# Mutating a minibinder against a Bacillales 3D domain protein

The target is a 3D domain-containing protein from Bacillales, possibly one domain of a longer chain. Its site combines strands and loops, with hydrophobic, polar and charged side chains.

Target sequence: MQLNEQRELNKRLRAEIKRLEAKQWRDFTATAYTADCPEGCTGITKTGVDVRNQTHVNGRRVVATDPAVIPLGTVIEIRFADGRLERAIALDTGGAIRGNIIDYLVSDNATAVQFGRQRVKIRIIGEAK

The starting binder, 63 residues long: MFDDLSLEEIEEIMRSDDPNDIYKAIMELYYARGGDPDDDDAAFIAAVGFRMEYNEYERYRRR

Structure prediction before any mutation:
């Protein structure tokens, strides 16, 4: 096997492993926010959706993510500790949202307080191309 | 899937005042062009990608 062919095979294998790992359930910390919070409430950067008056886009909950971990435009599934499942869409970012953290958009501060800071499991359903 | 749309057709889709109507319109195009009507996530993901590409085009065109 030529050296270039071995390097190309290794690149393909690494990419395939990344795809398989992205589809597995991963541990995240979830917090909650409302659109009226001053430090983390930015509008949608690339999709033009104003989230001040809605928490969902086409039935998927809006979340803020670290784009290096979950890119903008990614549909995810959230599994809560009680076993409930919810589909979400990464349409927002925030300065404190780095690594395996998401910020879960809710409609009011009382809901955000009740949501708290909790551990969730997340898998990627699909990324926008 | 959407590569054959004219600029005029794209601008028509993007003129809605309601962002959810824009996504629904793009999803309907996805279905009409052979997208699986039983896979709502695939249609929505395609619509998000389309919207993000258009937003990048608009930013470039204006600058």
């Amino acid at each position: 096997m030529q050296l270039n062919e071995q390097r190309e095979l290794n690149k393909r294998l690494r990419a395939e492993i990344k795809r398989l790992e992205a589809k597995q359930w991963r541990d995240f910390t979830a917090t909650a926010y409302t659109a009226d919070c001053p430090e983390g409430c930015t509008g949608i950067t690339k999709t033009g959706v104003d989230v001040r008056n809605q928490t969902h886009v086409n039935g998927r909950r809006v979340v803020a993510t670290d784009p290096a971990v979950i890119p903008l435009g990614t549909v995810i599934e959230i599994r809560f500790a009680d076993g409930r499942l919810e589909r979400a869409i990464a349409l927002d970012t925030g300065g404190a949202i780095r690594g395996n953290i998401i910020d879960y958009l809710v409609s009011d501060n009382a809901t955000a307080v009740q949501f708290g800071r909790q551990r969730v499991k997340i898998r990627i359903i699909g990324e926008a191309k | 899937m959407f590569d054959d749309l004219s600029l005029e057709e794209i601008e028509e889709i993007m003129r809605s005042d309601d962002p959810n109507d824009i996504y629904k319109a793009i999803m309907e195009l996805y279905y009409a062009r052979g997208g699986d009507p039983d896979d709502d996530d695939a249609a929505f993901i395609a619509a998000v990608g389309f919207r993000m590409e258009y937003n990048e085009y608009e930013r470039y065109r204006r600058r």

All structures and binding outcomes here are model predictions, and experiments might show otherwise. Mutations are in the binder, each made on the running best and compared with it.

## Asp41 to Glu

Asp41, in helix 3, has no assignable contacts because the starting binder lacks a reliable pose. Will the target be bound less tightly after Asp41 to Glu?

Prediction: Yes, less tightly. The pose stays uncertain, leaving the loss unexplained. Asp41 remains.

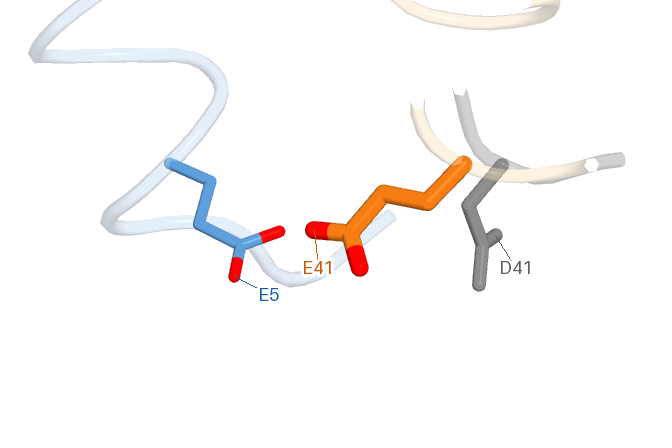
Asp41 to Glu near target Glu5, old binder overlaid on the new pose, with the old side chain gray, the new orange and target residues blue. Only one of the repeated predictions is pictured each time, with dashes for its possible hydrogen bonds; only those that persist from model to model count as bonds in the text.

## Asn55 to Gln

Asn55, also in helix 3, likewise has no known contacts. Could Asn55 to Gln give the target a stronger partner?

Prediction: No, a roughly equivalent one. The longer amide brings no dependable pose, and the starting design stands.

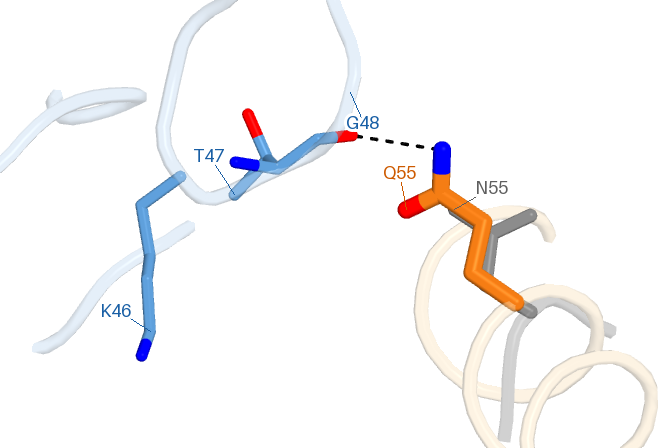
Asn55 to Gln with target Lys46, Thr47 and Gly48.

## Ser6 to Thr and Arg51 to Trp

Ser6 lies in a loop and Arg51 in helix 3, neither with known contacts. Is there any binding benefit from Thr6 with Trp51?

Prediction: Yes, a benefit, and both carry forward. A credible pose appears: Trp51 hydrogen-bonds to the backbone of target Thr47 and rests on Val49, while Thr6 makes no lasting contact. The indole, offering both a donor and a greasy face, may suit this loop, though the two mutations came together.

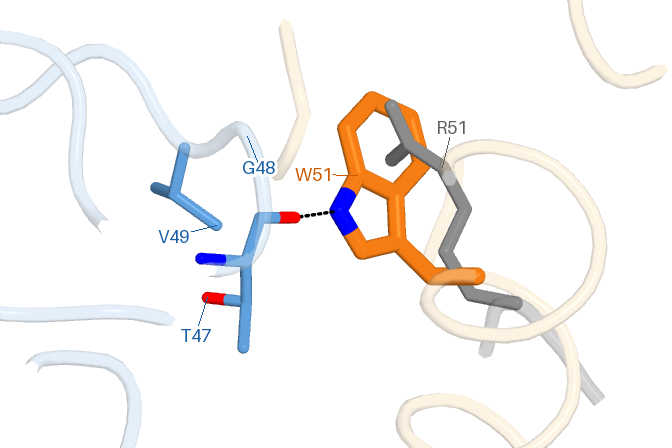
Arg51 to Trp with target Thr47, Gly48 and Val49.

## Asp40 to His and Met52 to Ser

In helix 3, Asp40 holds target Arg60 through a salt bridge and a backbone hydrogen bond, while Met52 lies against target Thr47 and Leu72. Judge the His40, Ser52 mutant: does binding drop?

Prediction: Yes, it drops steeply, and the pair is discarded. No reliable pose survives. Losing either the charge or the hydrophobic bulk could be responsible.

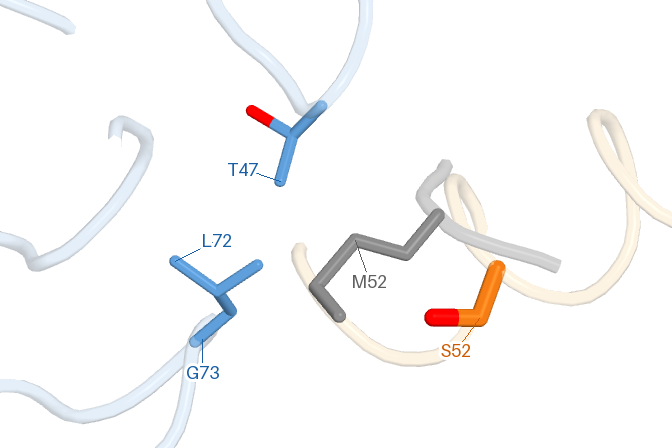
Met52 to Ser on the earlier pose, with target Thr47, Leu72 and Gly73.

## Tyr23 to Phe

Tyr23, in helix 2, leans on target Val57. Will the target be bound less tightly after Tyr23 to Phe?

Prediction: No, more tightly, making this the running best. Phe23 keeps Val57, and Trp51 adds target Gly48, though binder Ile45 leaves target Glu127. A ring without a hydroxyl probably suits the nonpolar valine better.

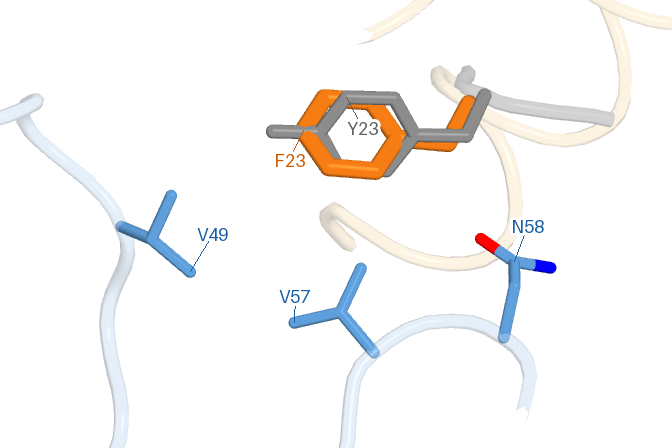
Tyr23 to Phe with target Val49, Val57 and Asn58.

## Phe23 to Ile and Asp40 to Gln

Phe23 covers target Val57, and Asp40 pairs with target Arg60. Would Ile23 with Gln40 make a stronger partner?

Prediction: No, a weaker one, so neither stays. Ile23 shifts to target Asn58, and Gln40 only grazes Arg60. Binder Arg59 gains a hydrogen bond to the backbone of target Lys46, but Trp51 loses its own, and binder Pro19 and Val48 lose packing. Both ring and charge may matter.

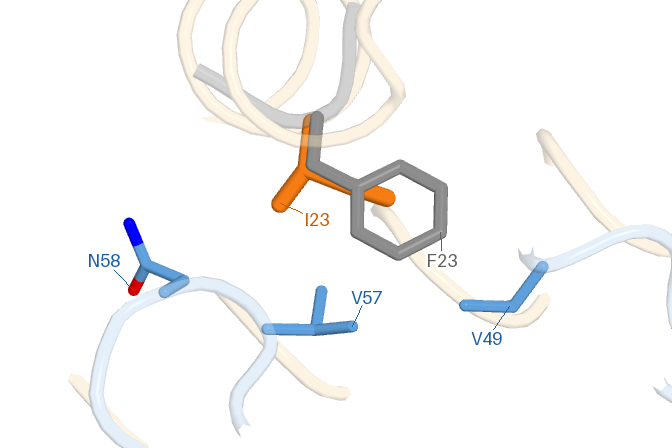
Phe23 to Ile with target Val49, Val57 and Asn58.

## Met52 to Leu

Met52 nestles against target Thr47 and Leu72. Does any binding benefit come from Met52 to Leu?

Prediction: None. It is a severe liability, and Met52 stays. The pose becomes uncertain. Since leucine is also hydrophobic, this spot probably needs methionine's slender, flexible shape.

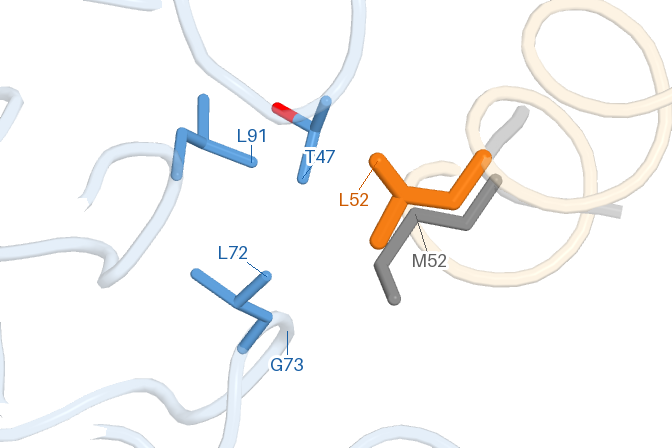
Met52 to Leu on the earlier pose, with target Thr47, Leu72, Gly73 and Leu91.

## Lys24 to Leu and Phe44 to Leu

Lys24, in helix 2, brushes target Asn58. Phe44, in helix 3, sits among target Val57, Asn58, Arg60, Val75 and Ile89. Judge the double leucine mutant: does binding drop?

Prediction: Yes, sharply, and both are rejected. No trustworthy pose remains. Leucine may underfill Phe44's pocket, though the pairing obscures the cause.

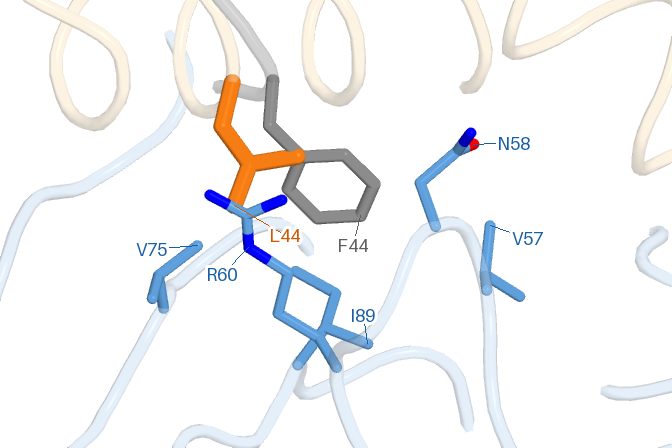
Phe44 to Leu on the earlier pose, with target Val57, Asn58, Arg60, Val75 and Ile89.

## Trp51 to Arg

Trp51 bonds to the backbone of target Thr47 and covers Gly48 and Val49. Will the target be bound less tightly after Trp51 to Arg?

Prediction: Yes, far less tightly, so Trp51 stays. The pose dissolves even with Thr6 present, which points to tryptophan behind the earlier gain. Arginine can donate hydrogen bonds but presumably cannot replace the indole's packing.

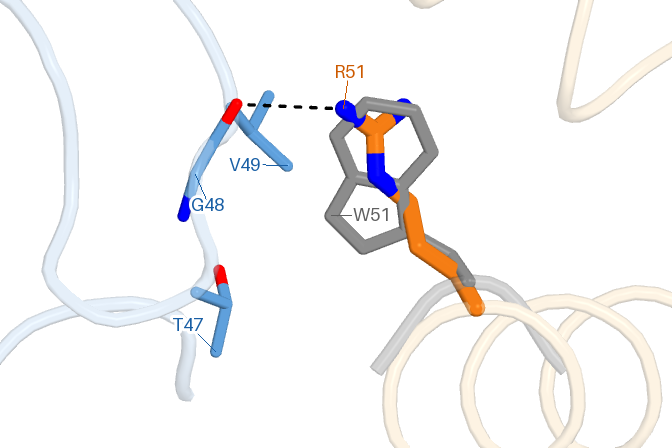
Trp51 to Arg with target Thr47, Gly48 and Val49.

## Asn55 to Gln

Asn55 now skims target Thr47 and Gly48. In this setting, could Asn55 to Gln make a stronger partner?

Prediction: Yes, a stronger one, and it carries forward. Gln55 touches those residues just as lightly, while the backbone of binder Asn20 gains a hydrogen bond to target Asn58. Local contacts do not explain the gain, but a mutation's effect evidently depends on its background.

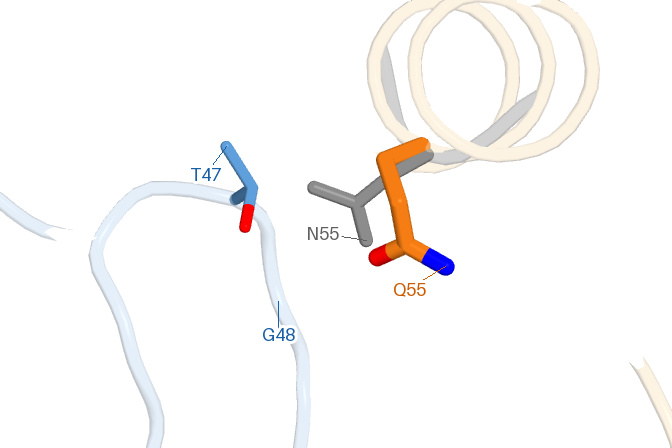
Asn55 to Gln with target Thr47 and Gly48.

## Phe44 to Tyr and Trp51 to Leu

Phe44 fills the target pocket around Val75 and Ile89, and Trp51 holds the target's Thr47 loop. Is there any binding benefit from Tyr44 with Leu51?

Prediction: None. The pair is a major liability and is dropped. With no dependable pose, either a buried hydroxyl or the missing indole could be to blame.

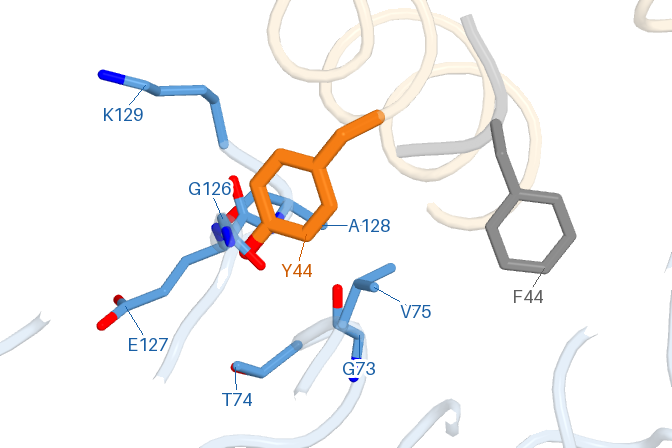
Phe44 to Tyr on the earlier pose, with target Gly73, Thr74, Val75 and Gly126 through Lys129.

## Met27 to Gln

Met27, in helix 2, presses on target Asn58. Judge the Met27 to Gln mutant: does binding drop?

Prediction: Yes, it drops, so Met27 remains. Gln27 hardly reaches Asn58, and binder Asn20 loses its backbone bond there. The polar amide probably packs less well than methionine.

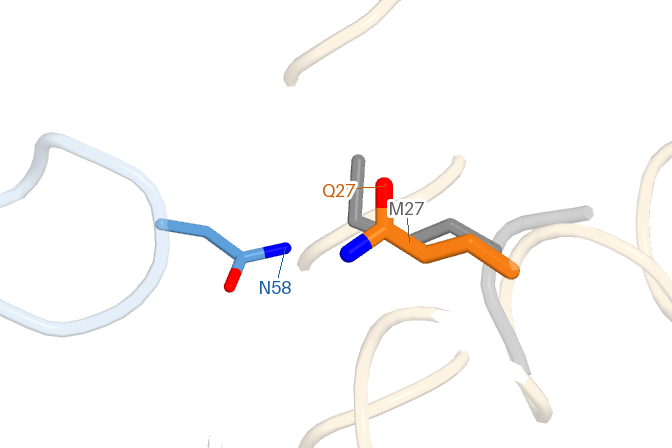
Met27 to Gln with target Asn58.

## Met52 to Leu

Met52 still meets target Thr47 and Leu72. With Gln55 in place, will the target be bound less tightly after Met52 to Leu?

Prediction: Yes, much less tightly, and Met52 is kept. The pose is again unreliable, consistent with a poor fit for the branched side chain.

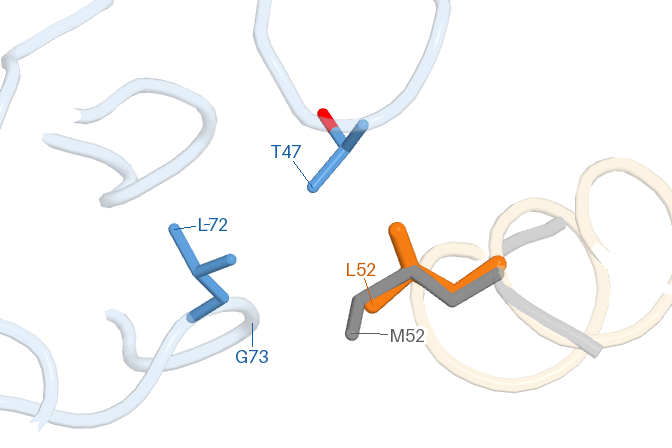
Met52 to Leu on the earlier pose, with target Thr47, Leu72 and Gly73.

## Phe44 to Val and Met52 to Trp

Phe44 occupies its target pocket, and Met52 adjoins target Thr47 and Leu72. Would Val44 with Trp52 make a stronger partner?

Prediction: No, a far weaker one, which is set aside. No convincing pose emerges. Valine may leave a cavity, tryptophan may crowd its neighbors, or both.

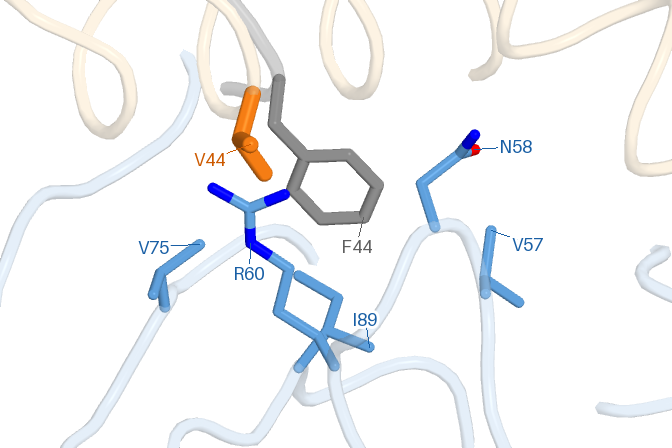
Phe44 to Val on the earlier pose, with target Val57, Asn58, Arg60, Val75 and Ile89.

## Arg15 to Glu and Met52 to Leu

Arg15, in helix 1, has no persistent target contact, while Met52 touches target Thr47 and Leu72. Does Glu15 with Leu52 bring any binding benefit?

Prediction: None. It does great harm, and neither is kept. Leu52 alone already unsettles the pose, so this says little about Glu15.

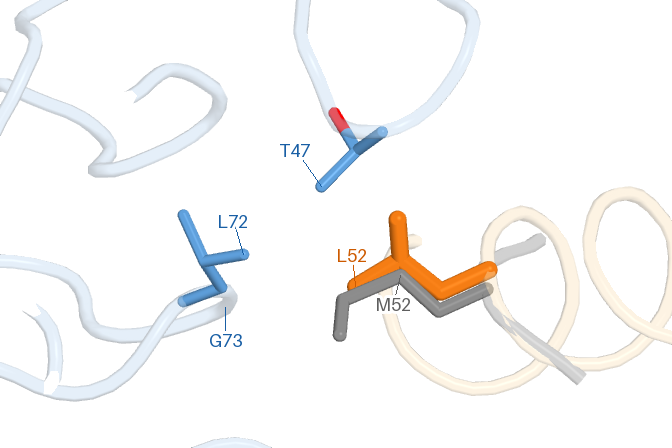
Met52 to Leu on the earlier pose, with target Thr47, Leu72 and Gly73.

## Lys24 to Ser

Lys24 makes only glancing contact with target Asn58. Judge the Lys24 to Ser mutant: does binding drop?

Prediction: No, it holds about steady, and the running best keeps Lys24. Ser24 hydrogen-bonds to Asn58 while binder Asn20 loses its backbone bond there, perhaps an even trade.

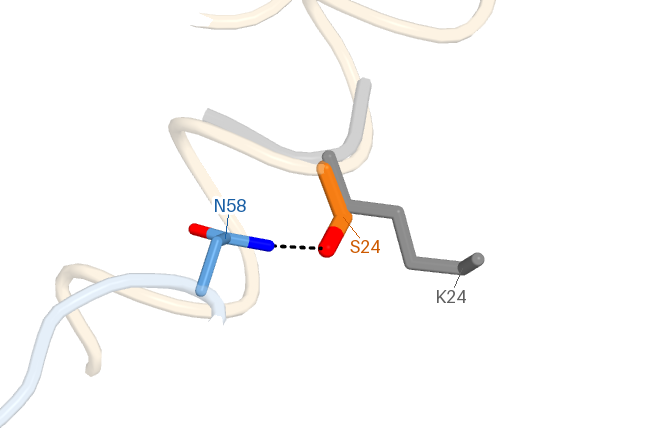
Lys24 to Ser with target Asn58.

## Ile10 to Arg and Pro19 to Val

Ile10, in helix 1, has no stable target contact. Pro19, in helix 2, rests on target Val49 and Gln54. Will the target be bound less tightly with Arg10 and Val19?

Prediction: No, more tightly, and both carry forward. Arg10 makes no steady contact, and Val19 keeps only Val49. Binder Val48 gains target Ala128 and Met52 gains target Gly73, while Asn20's backbone bond and Asp41's packing on target Arg87 disappear. The binder may seat differently, but neither mutation can be credited alone.

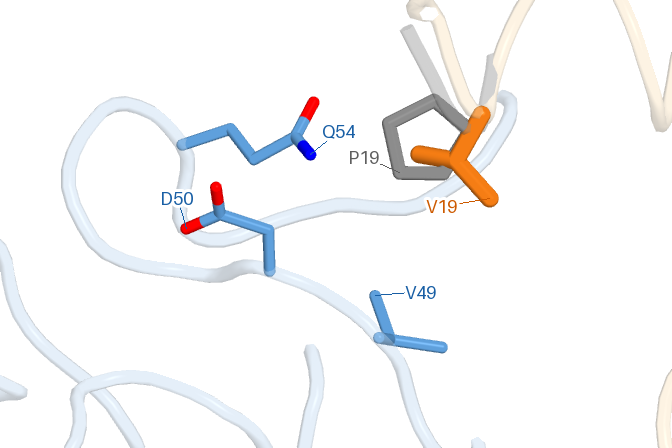
Pro19 to Val with target Val49, Asp50 and Gln54.

## Asp40 to Ile and Phe44 to Tyr

Asp40 bridges to target Arg60, which also borders Phe44's pocket. Could Ile40 with Tyr44 make a stronger partner?

Prediction: No, a much weaker one, and both are rejected. The pose is lost, plausibly through the missing charge, the added hydroxyl, or both.

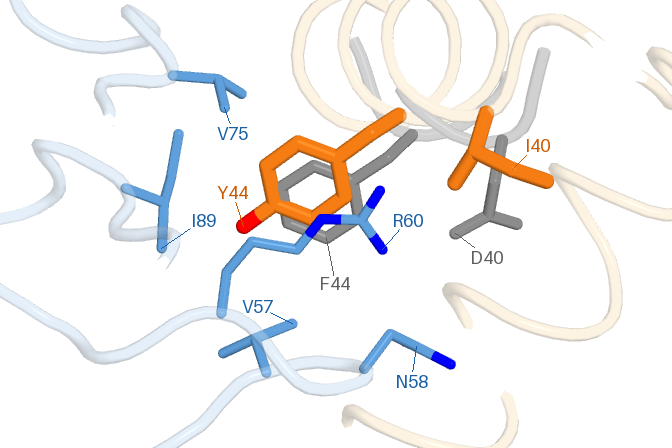
Asp40 to Ile and Phe44 to Tyr on the earlier pose, with target Val57, Asn58, Arg60, Val75 and Ile89.

## What this target wants

The overall best carries Thr6, Arg10, Val19, Phe23, Trp51 and Gln55. It is predicted to bind far better than the start, with a confidently modelled interface.

Its sequence: MFDDLTLEEREEIMRSDDVNDIFKAIMELYYARGGDPDDDDAAFIAAVGFWMEYQEYERYRRR

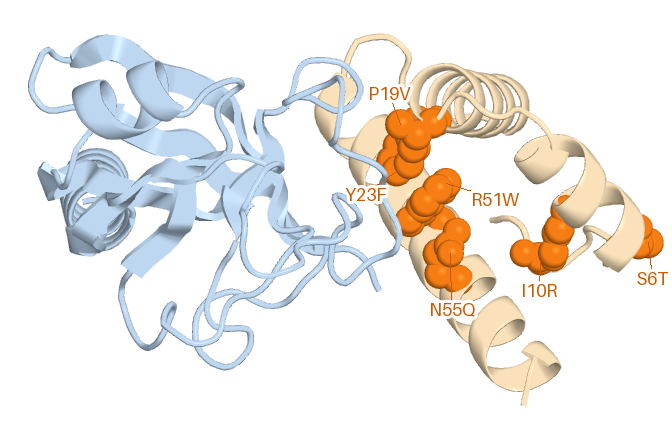
The final complex, target pale blue and binder pale orange, with side chains that differ from the start as orange spheres.

The predictions favor a largely hydrophobic face on helix 3. Binder Trp51 offers an indole to the target's Thr47 loop, and flexible Met52 meets target Thr47, Leu72 and Gly73. Phe44 fills the pocket by target Val57, Val75 and Ile89, while binder Ile45 and Val48 cover nearby strands. Alongside, acidic Asp40 and Asp41 pair with target Arg60, and Asp41 also with Arg87.

On helix 2, the predictions favor Phe23 against target Val57 and methionine over glutamine at 27. Binder Val19 rests on target Val49, and Asn20 hydrogen-bonds to target Gln54 and the Asn58 backbone.

The clearest things to avoid are arginine at binder position 51 and leucine at 52. Replacing Phe44 or Asp40 also always weakens predicted binding, though neither is ever changed alone.